# Fitting a minibinder to a MarR-family regulator

The surface this binder covers is a mostly helical patch on a MarR-family DNA-binding transcriptional regulator from Actinomycetes. Leucines, valines and a tryptophan offer nonpolar surface there, with amide and charged side chains around them. The binder, 81 residues long, meets the patch with its first two helices. All the structures and binding outcomes here come from computation, and none is measured.

Target sequence: MESPQTTEIDPALVSAAAALRELILASENYRQVVATKLALTVSETQAVSYLYARGRMGQGDLGAAMGFNTSSTTALVDRLERNSLAERVADPSDRRRSIIQLTAGGQQVVNASREWFIHAFDEIPAGELGDVAEVLLVLAEGLRARTSTIPAEPEMVERTAPRRRR

Starting binder: SEDEEEIRRITAEFERRNQELYNEAEAEGDPELMFFTIRHNIKFHSYVNDGGDDLDPDDARELKEQLIAEIEEEARRRQQQ

Predicted starting complex, target first:
């Protein structure tokens, strides 16, 4: 009536983890290819994806989502504006903040990217797509939750490079 | 000024023609042509150097006219296929 305890590592978990690793690698390569096609940095294409997936965002929130400090975030948003992919609008509730939103050009990047990668789903039966989406969202949230527990910068790491004088 | 008015006219013409080509590409599900139009829009609106400075007005006008010619050539090539 009872199964003995099997191995301490479930083979199905090992297989699922390996599959997720392969998907991440493929996704990273896809983003690099898109960035190259558009003569954008990977960071610029990532920012467009965040703004599409989550809607318009405070500039600080966008930086935090991407793991950027304030100066890197400002430089990124400046490039997005220069490339007509995103724009700053004033936050009506706090005039010291900027809200970042996609322009029509940014939306076109999303649309073109979708036309390209949507065929990754061609081998999945249409009736299974809802379950696939649910599983992928669970995994994405799990990764975000685990990532948020990693310290952004270890305080004990040696940074002994000389500082600029006064 | 006449130079400012000409730049606005060239910009409007580029945006119209490039959007038309993008819309056709999107309707046909042609991501390569969609990326072509997006890249041209980026080039049309972006600075040439990292300092963010605009080109000299005559150079900027020539670049913009070249970009219009490129999207028109691509549109014509597509019609012949």
């Amino acid at each position: 009536m009872e199964s003995p305890q099997t191995t301490e590592i479930d083979p199905a978990l090992v297989s699922a983890a390996a599959a997720l690793r392969e998907l991440i690698l493929a996704s990273e390569n896809y983003r690099q290819v898109v960035a190259t096609k558009l003569a954008l940095t990977v960071s610029e294409t990532q920012a467009v994806s965040y703004l599409y997936a989550r809607g318009r965002m405070g500039q600080g929130d966008l930086g935090a989502a991407m793991g950027f400090n304030t100066s890197s975030t400002t430089a990124l948003v400046d490039r997005l504006e220069r490339n007509s992919l995103a724009e700053r609008v004033a936050d009506p509730s706090d005039r010291r903040r900027s809200i970042i939103q996609l322009t029509a050009g940014g939306q076109q990047v999303v649309n073109a990217s979708r036309e390209w990668f949507i065929h990754a789903f061609d081998e999945i039966p249409a009736g299974e797509l809802g379950d696939v989406a649910e599983v992928l969202l669970v995994l994405a949230e799990g990764l975000r939750a685990r990532t948020s527990t990693i310290p952004a910068e270890p305080e004990m790491v040696e940074r002994t490079a000389p500082r600029r004088r006064r | 000024s006449e130079d400012e008015e000409e730049i606005r006219r060239i910009t409007a013409e580029f945006e119209r023609r490039n959007q038309e080509l993008y819309n056709e590409a999107e309707a046909e599900g042609d991501p390569e042509l969609m990326f072509f139009t997006i890249r041209h829009n980026i080039k049309f609106h972006s600075y040439v150097n990292d300092g963010g400075d605009d080109l000299d007005p005559d150079d900027a006008r020539e670049l913009k006219e070249q970009l219009i010619a490129e999207i028109e050539e691509e549109a014509r090539r597509r019609q012949q296929q």

In the starting model, the binder's helix 1 brings Q19, Y22 and E26 to the target's Q108 and N111. Helix 2 runs across the patch, from P31 beside the target's E115 and W116 to H45 beside its S84. Each trial makes a mutation in the current lead, initially this starting design, and is judged against that lead.

## 1. G52→A

My read on G52→A is that predicted affinity hardly changes. This binder loop position makes no lasting contact with the target as either glycine or alanine, so the added methyl group appears to have nothing to engage. The lead keeps G52.

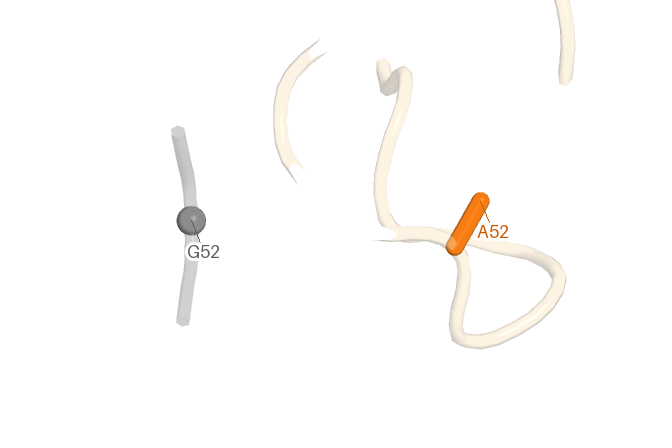
G52→A, with the old binder overlaid on the new pose and no target residue near enough to draw; close-ups show the old side chain in gray, the new in orange and target residues in blue. Throughout, dashed lines are the polar contacts of just the one model drawn; the text follows the consensus of the predictions, so the two can differ.

## 2. R39→K

The R39→K variant is predicted to engage the target about as strongly as the current lead. On helix 2, arginine only grazes the target from T36 to A39, and lysine grazes K37 to A39. Both are long, flexible and positive, which may make them interchangeable here. R39 stays.

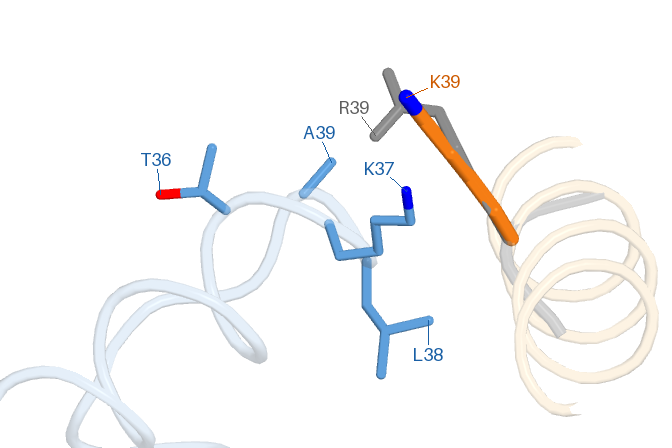
R39→K with target residues T36, K37, L38 and A39.

## 3. I42→Y

The I42→Y variant is expected to bind less strongly. The binder's I42, on helix 2, nestles against the target's L40, N83 and L85. With tyrosine, the model cannot place the binder reliably, so there are no new contacts to read. A bulky ring with a polar tip may be too much for this site. I42 stays.

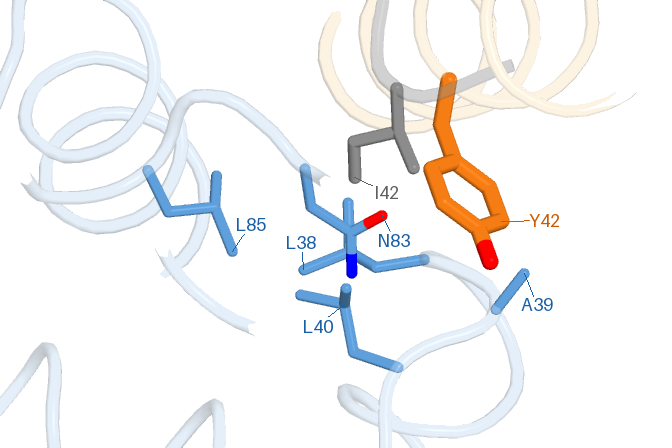
I42→Y with target residues L38, A39, L40, N83 and L85.

## 4. E32→L

E32→L leaves predicted affinity about where it is. Early in helix 2, the glutamate forms a salt bridge with the target's K37. Leucine gives that up and leans on the target's W116, while the binder's F35 picks up the target's S113. New packing may offset the lost charge pair. The lead keeps E32.

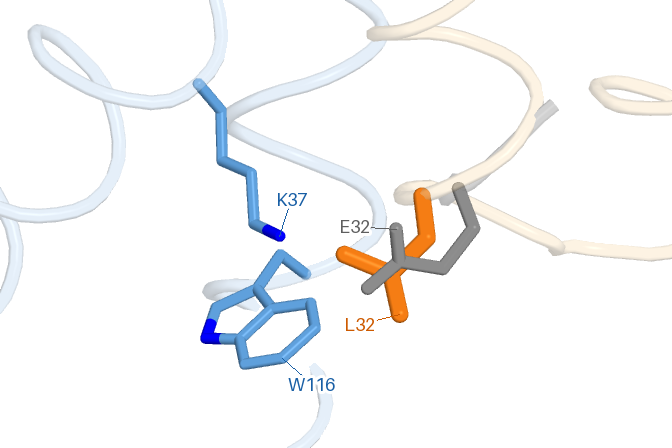
E32→L with target residues K37 and W116.

## 5. I42→R

The binder is altered by I42→R, and its modelled grip loosens. Again no dependable pose emerges to compare with isoleucine's fit against the target's L40, N83 and L85. Arginine and tyrosine are both larger and more polar than isoleucine, suggesting that this site prefers something compact and nonpolar. I42 stays.

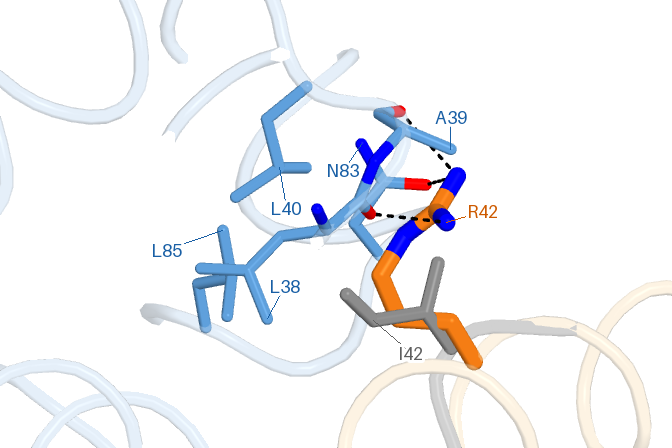
I42→R with target residues L38, A39, L40, N83 and L85.

## 6. P31→W

With P31→W, the current lead's predicted affinity is retained. Proline, at the start of helix 2, rests against the target's E115 and W116. Tryptophan keeps those contacts and reaches the target's K37, but the binder's E32 loses its salt bridge to that lysine. The changes may cancel, and P31 stays.

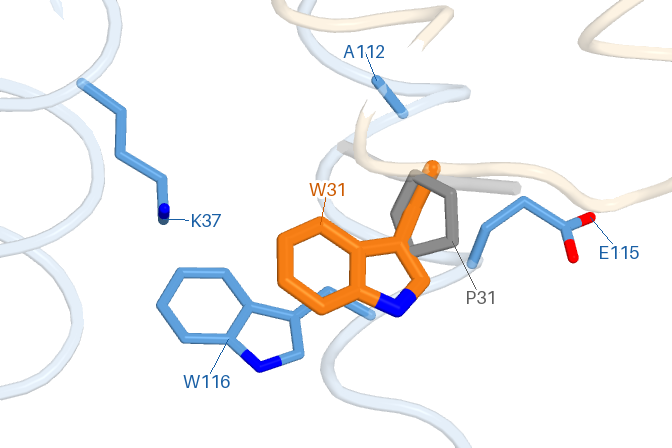
P31→W with target residues K37, A112, E115 and W116.

## 7. Y22→S

My read on Y22→S is a loss in predicted affinity. The helix 1 tyrosine lies against the target's Q108 and hydrogen-bonds to its N111. Serine keeps a hydroxyl but lacks the ring and its reach, and the binder's placement becomes uncertain. The ring's broad surface may be what matters. Y22 stays.

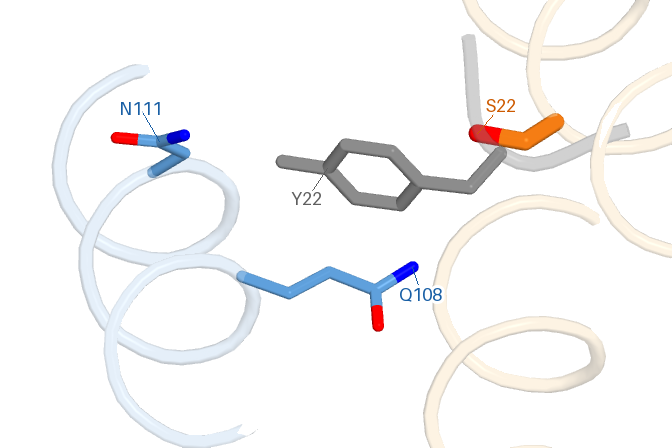
Y22→S with target residues Q108 and N111.

## 8. Y22→F

The Y22→F variant is predicted to engage the target more strongly than the current lead. Removing the hydroxyl ends this residue's hydrogen bond to the target's N111, and the ring now lies against both Q108 and N111. The binder's N18 also gains a hydrogen bond to Q108.

There are losses too: the binder's E26 and M34 give up their contacts with N111, and P31 leaves the target's E115. Even so, a plain ring seems to suit these amides better, perhaps because it has no hydroxyl to strip of water and satisfy. F22 joins the lead.

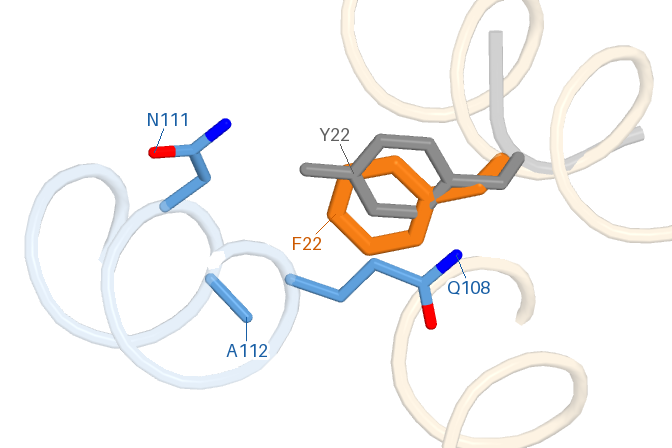
Y22→F with target residues Q108, N111 and A112.

## 9. P31→W

The P31→W variant, now made alongside F22, is expected to bind about as strongly as the current lead. Proline has no persistent target contact in this background. Tryptophan reaches the target's Y30, E115 and W116, and the binder's E26 regains its hydrogen bond to N111. Added contacts need not mean a better prediction, and these do not explain the unchanged result. P31 stays.

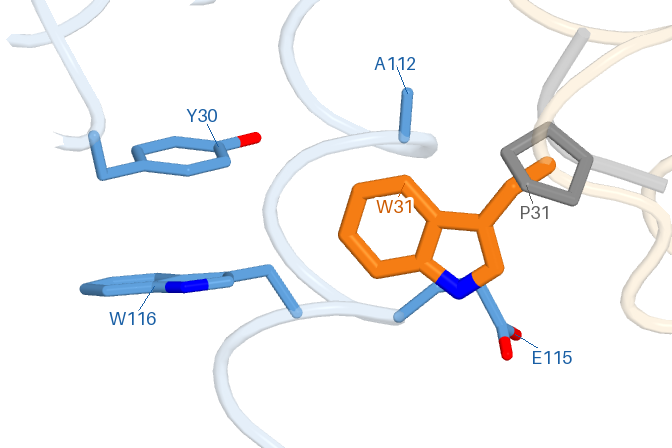
P31→W with target residues Y30, A112, E115 and W116.

## 10. F35→H

F35→H weakens predicted affinity. On helix 2, both rings sit against the target's K37 and L38. Farther along, the binder's N49 gains contact with the target's R82, and D50 forms a salt bridge to it, yet the design fares worse. Histidine is smaller and more polar, so it is probably a poorer partner for leucine and the hydrocarbon stem of lysine. F35 stays.

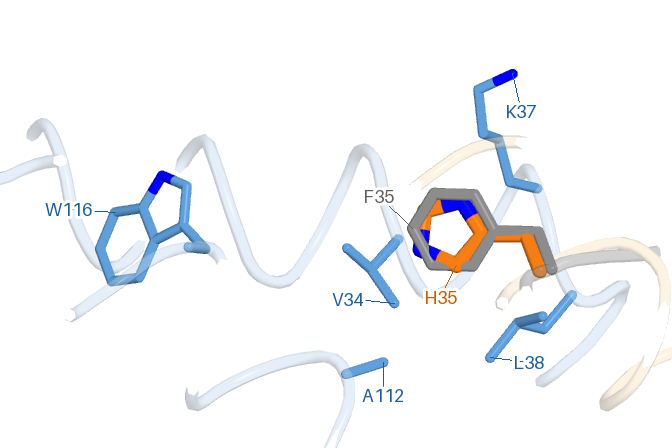
F35→H with target residues V34, K37, L38, A112 and W116.

## 11. P31→V

The binder is altered by P31→V, and its modelled grip tightens. Where proline has no lasting contact, valine settles against the target's E115 and W116. Elsewhere, the binder's I42 regains the target's L85, and N49 hydrogen-bonds to the backbone of R82.

Tryptophan also reaches E115 and W116 without a gain, so touching them is not enough. A small branched side chain may let the whole helix seat better. V31 is carried forward with F22.

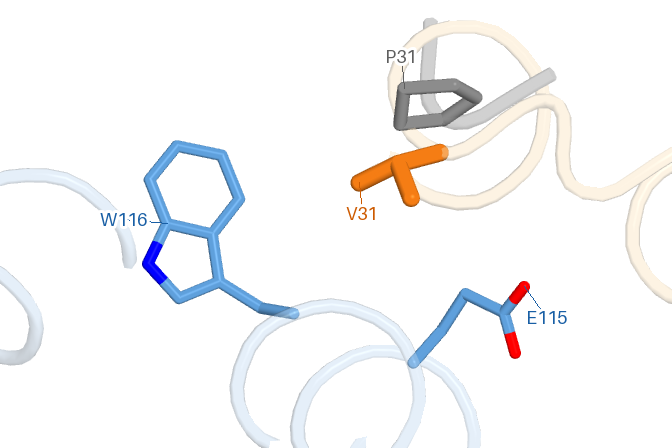
P31→V with target residues E115 and W116.

## 12. E32→D

With E32→D, predicted affinity falls below the current lead's. Aspartate keeps the charge but is one carbon shorter, and the salt bridge to the target's K37 dwindles to a glancing contact. That cannot be the whole story, since leucine loses the bridge without penalty in trial 4. Leucine finds the target's W116 instead, whereas aspartate offers no replacement and generally suits helices less well. E32 stays.

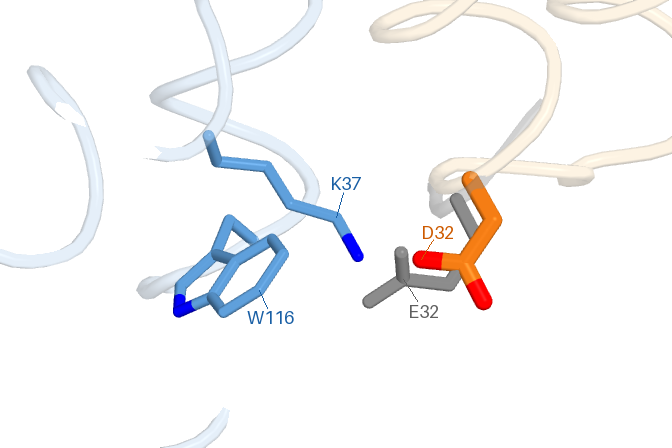
E32→D with target residues K37 and W116.

## 13. G51→A

My read on G51→A is a drop in predicted affinity. Neither residue holds a contact with the target, but the binder's N49 loses its hydrogen bond to the backbone of the target's R82. Glycine can adopt backbone angles that alanine finds costly, so the mutation may distort this end of helix 2. G51 stays.

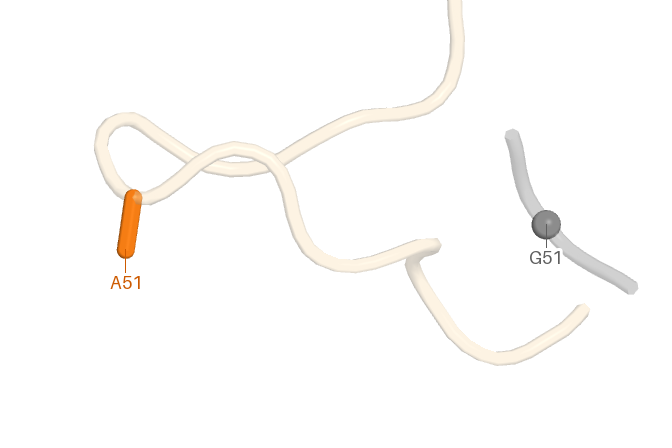
G51→A, with the old binder overlaid on the new pose and no target residue near enough to draw.

## 14. F35→M

The F35→M variant is predicted to engage the target far less strongly than the current lead. Phenylalanine here contacts the target's V34, K37, L38 and A112. Methionine exchanges K37 for W116 and keeps the rest, while the binder's M34 regains the target's N111.

Those modest changes do not explain so large a loss. Taken with histidine, the result suggests a need for a side chain that is both rigid and nonpolar. F35 stays.

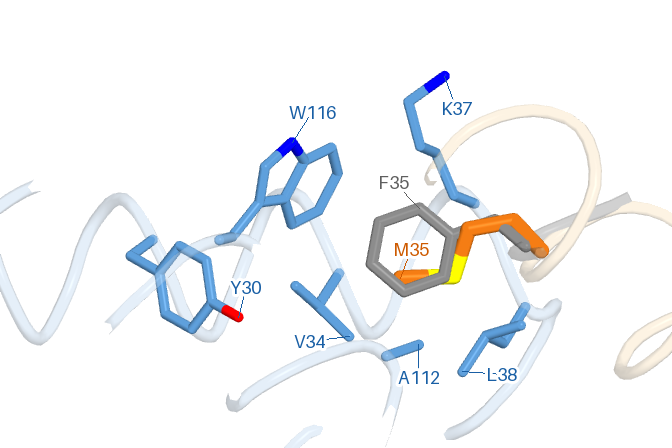
F35→M with target residues Y30, V34, K37, L38, A112 and W116.

## 15. R39→I

The R39→I variant is expected to bind much less strongly. In this lead, arginine hydrogen-bonds to the backbone of the target's K37 and lies along L38. Isoleucine's side chain cannot donate that bond, and the model finds no trustworthy pose. Since lysine is tolerated in the starting design, length and a positive, hydrogen-bonding tip may be what count. R39 stays.

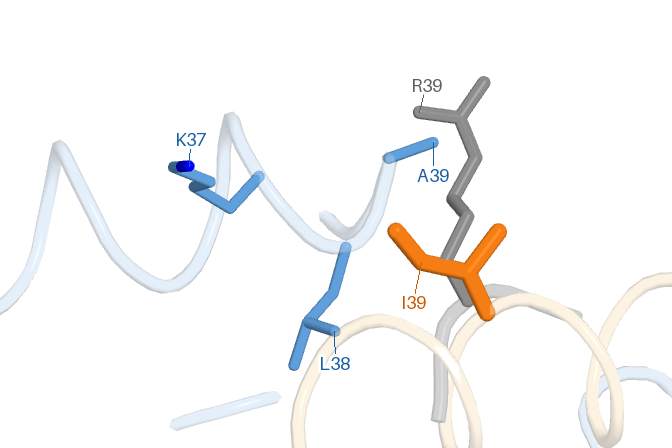
R39→I with target residues K37, L38 and A39.

## 16. E65→D

E65→D improves predicted affinity. The position is on the binder's helix 3, and neither acid makes a sustained contact with the target. On helix 2, however, M34 gains contact with the target's N111 and S46 with its R82. The shorter side chain may subtly shift the binder's helices, though the contacts do not show how. D65 joins F22 and V31 in the lead.

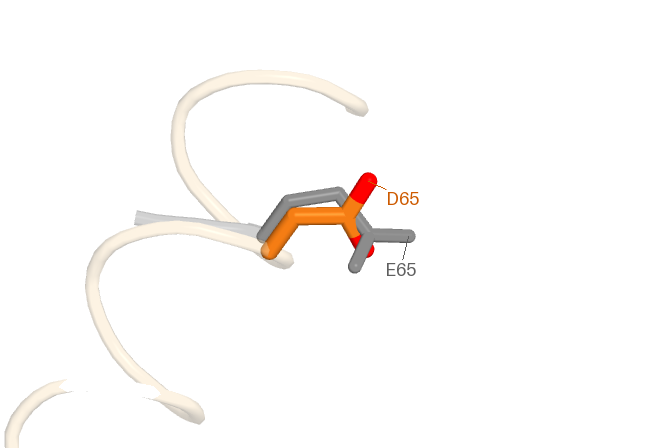
E65→D, with no target residue near enough to draw.

## 17. F22→Y

The binder is altered by F22→Y, and its modelled grip loosens. Phenylalanine lies against the target's Q108 and N111. The restored tyrosine still touches Q108 and hydrogen-bonds to the backbones of Q108 and A112, but it leaves N111, and the binder's E26 and M34 lose their respective hydrogen bond and packing there. In agreement with trial 8, the hydroxyl seems to cost more than its bonds repay. F22 stays.

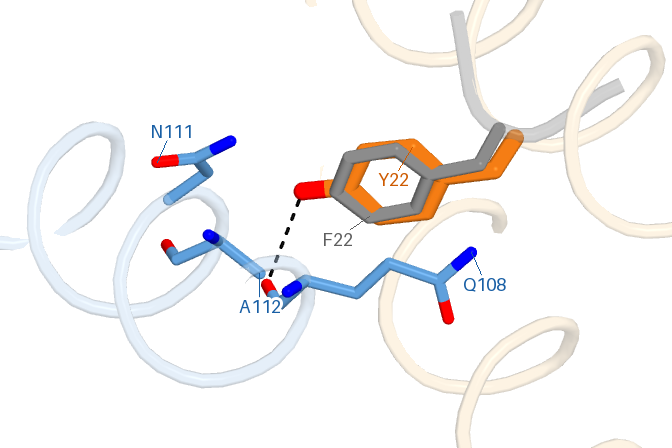
F22→Y with target residues Q108, N111 and A112.

## The resulting design

The best design overall is Y22→F + P31→V + E65→D. It is predicted to bind far better than the starting binder, and its interface is modelled with confidence.

Final binder: SEDEEEIRRITAEFERRNQELFNEAEAEGDVELMFFTIRHNIKFHSYVNDGGDDLDPDDARELKDQLIAEIEEEARRRQQQ

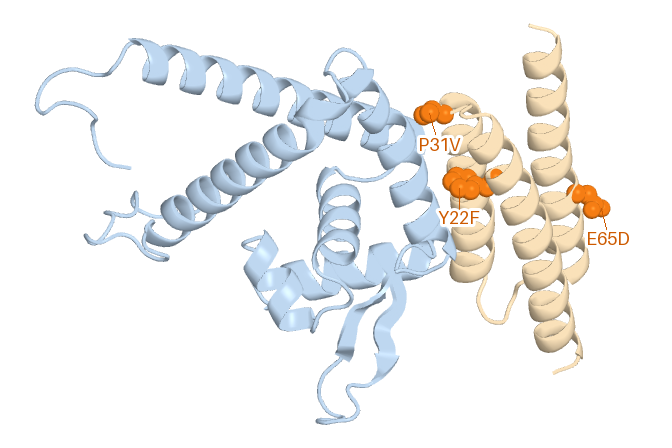
The whole final complex, with the target in pale blue, the binder in pale orange and side chains that differ from the start as orange spheres.

## What this target wants from a binder

The predictions favor a nonpolar center on the binder's helix 2. F35 supplies a rigid ring against the target's V34, K37, L38 and A112, and I42 a compact side chain against L40, N83 and L85. M34 and I38 add packing, though neither is varied here. At one end, small, branched V31 suits the target's E115 and W116. On helix 1, the target's Q108 and N111 favor a ring without a hydroxyl at binder position 22.

Polar contacts frame this center in the final model. The binder's N18 and Q19 hydrogen-bond to the target's Q108, while E26 pairs with N111 and R114 despite the like charge of nearby E115. The binder's S46, N49 and D50 gather around the target's R82. These positions are not tested individually. The predictions also favor a long, positive side chain at binder position 39 and, away from the interface, glycine at 51 and aspartate at 65.

On the same computed evidence, avoid serine or tyrosine at binder position 22, aspartate at 32, histidine at 35, bulky polar residues at 42 and alanine at 51. Above all, avoid methionine at 35 and isoleucine at 39, which bring the largest predicted losses.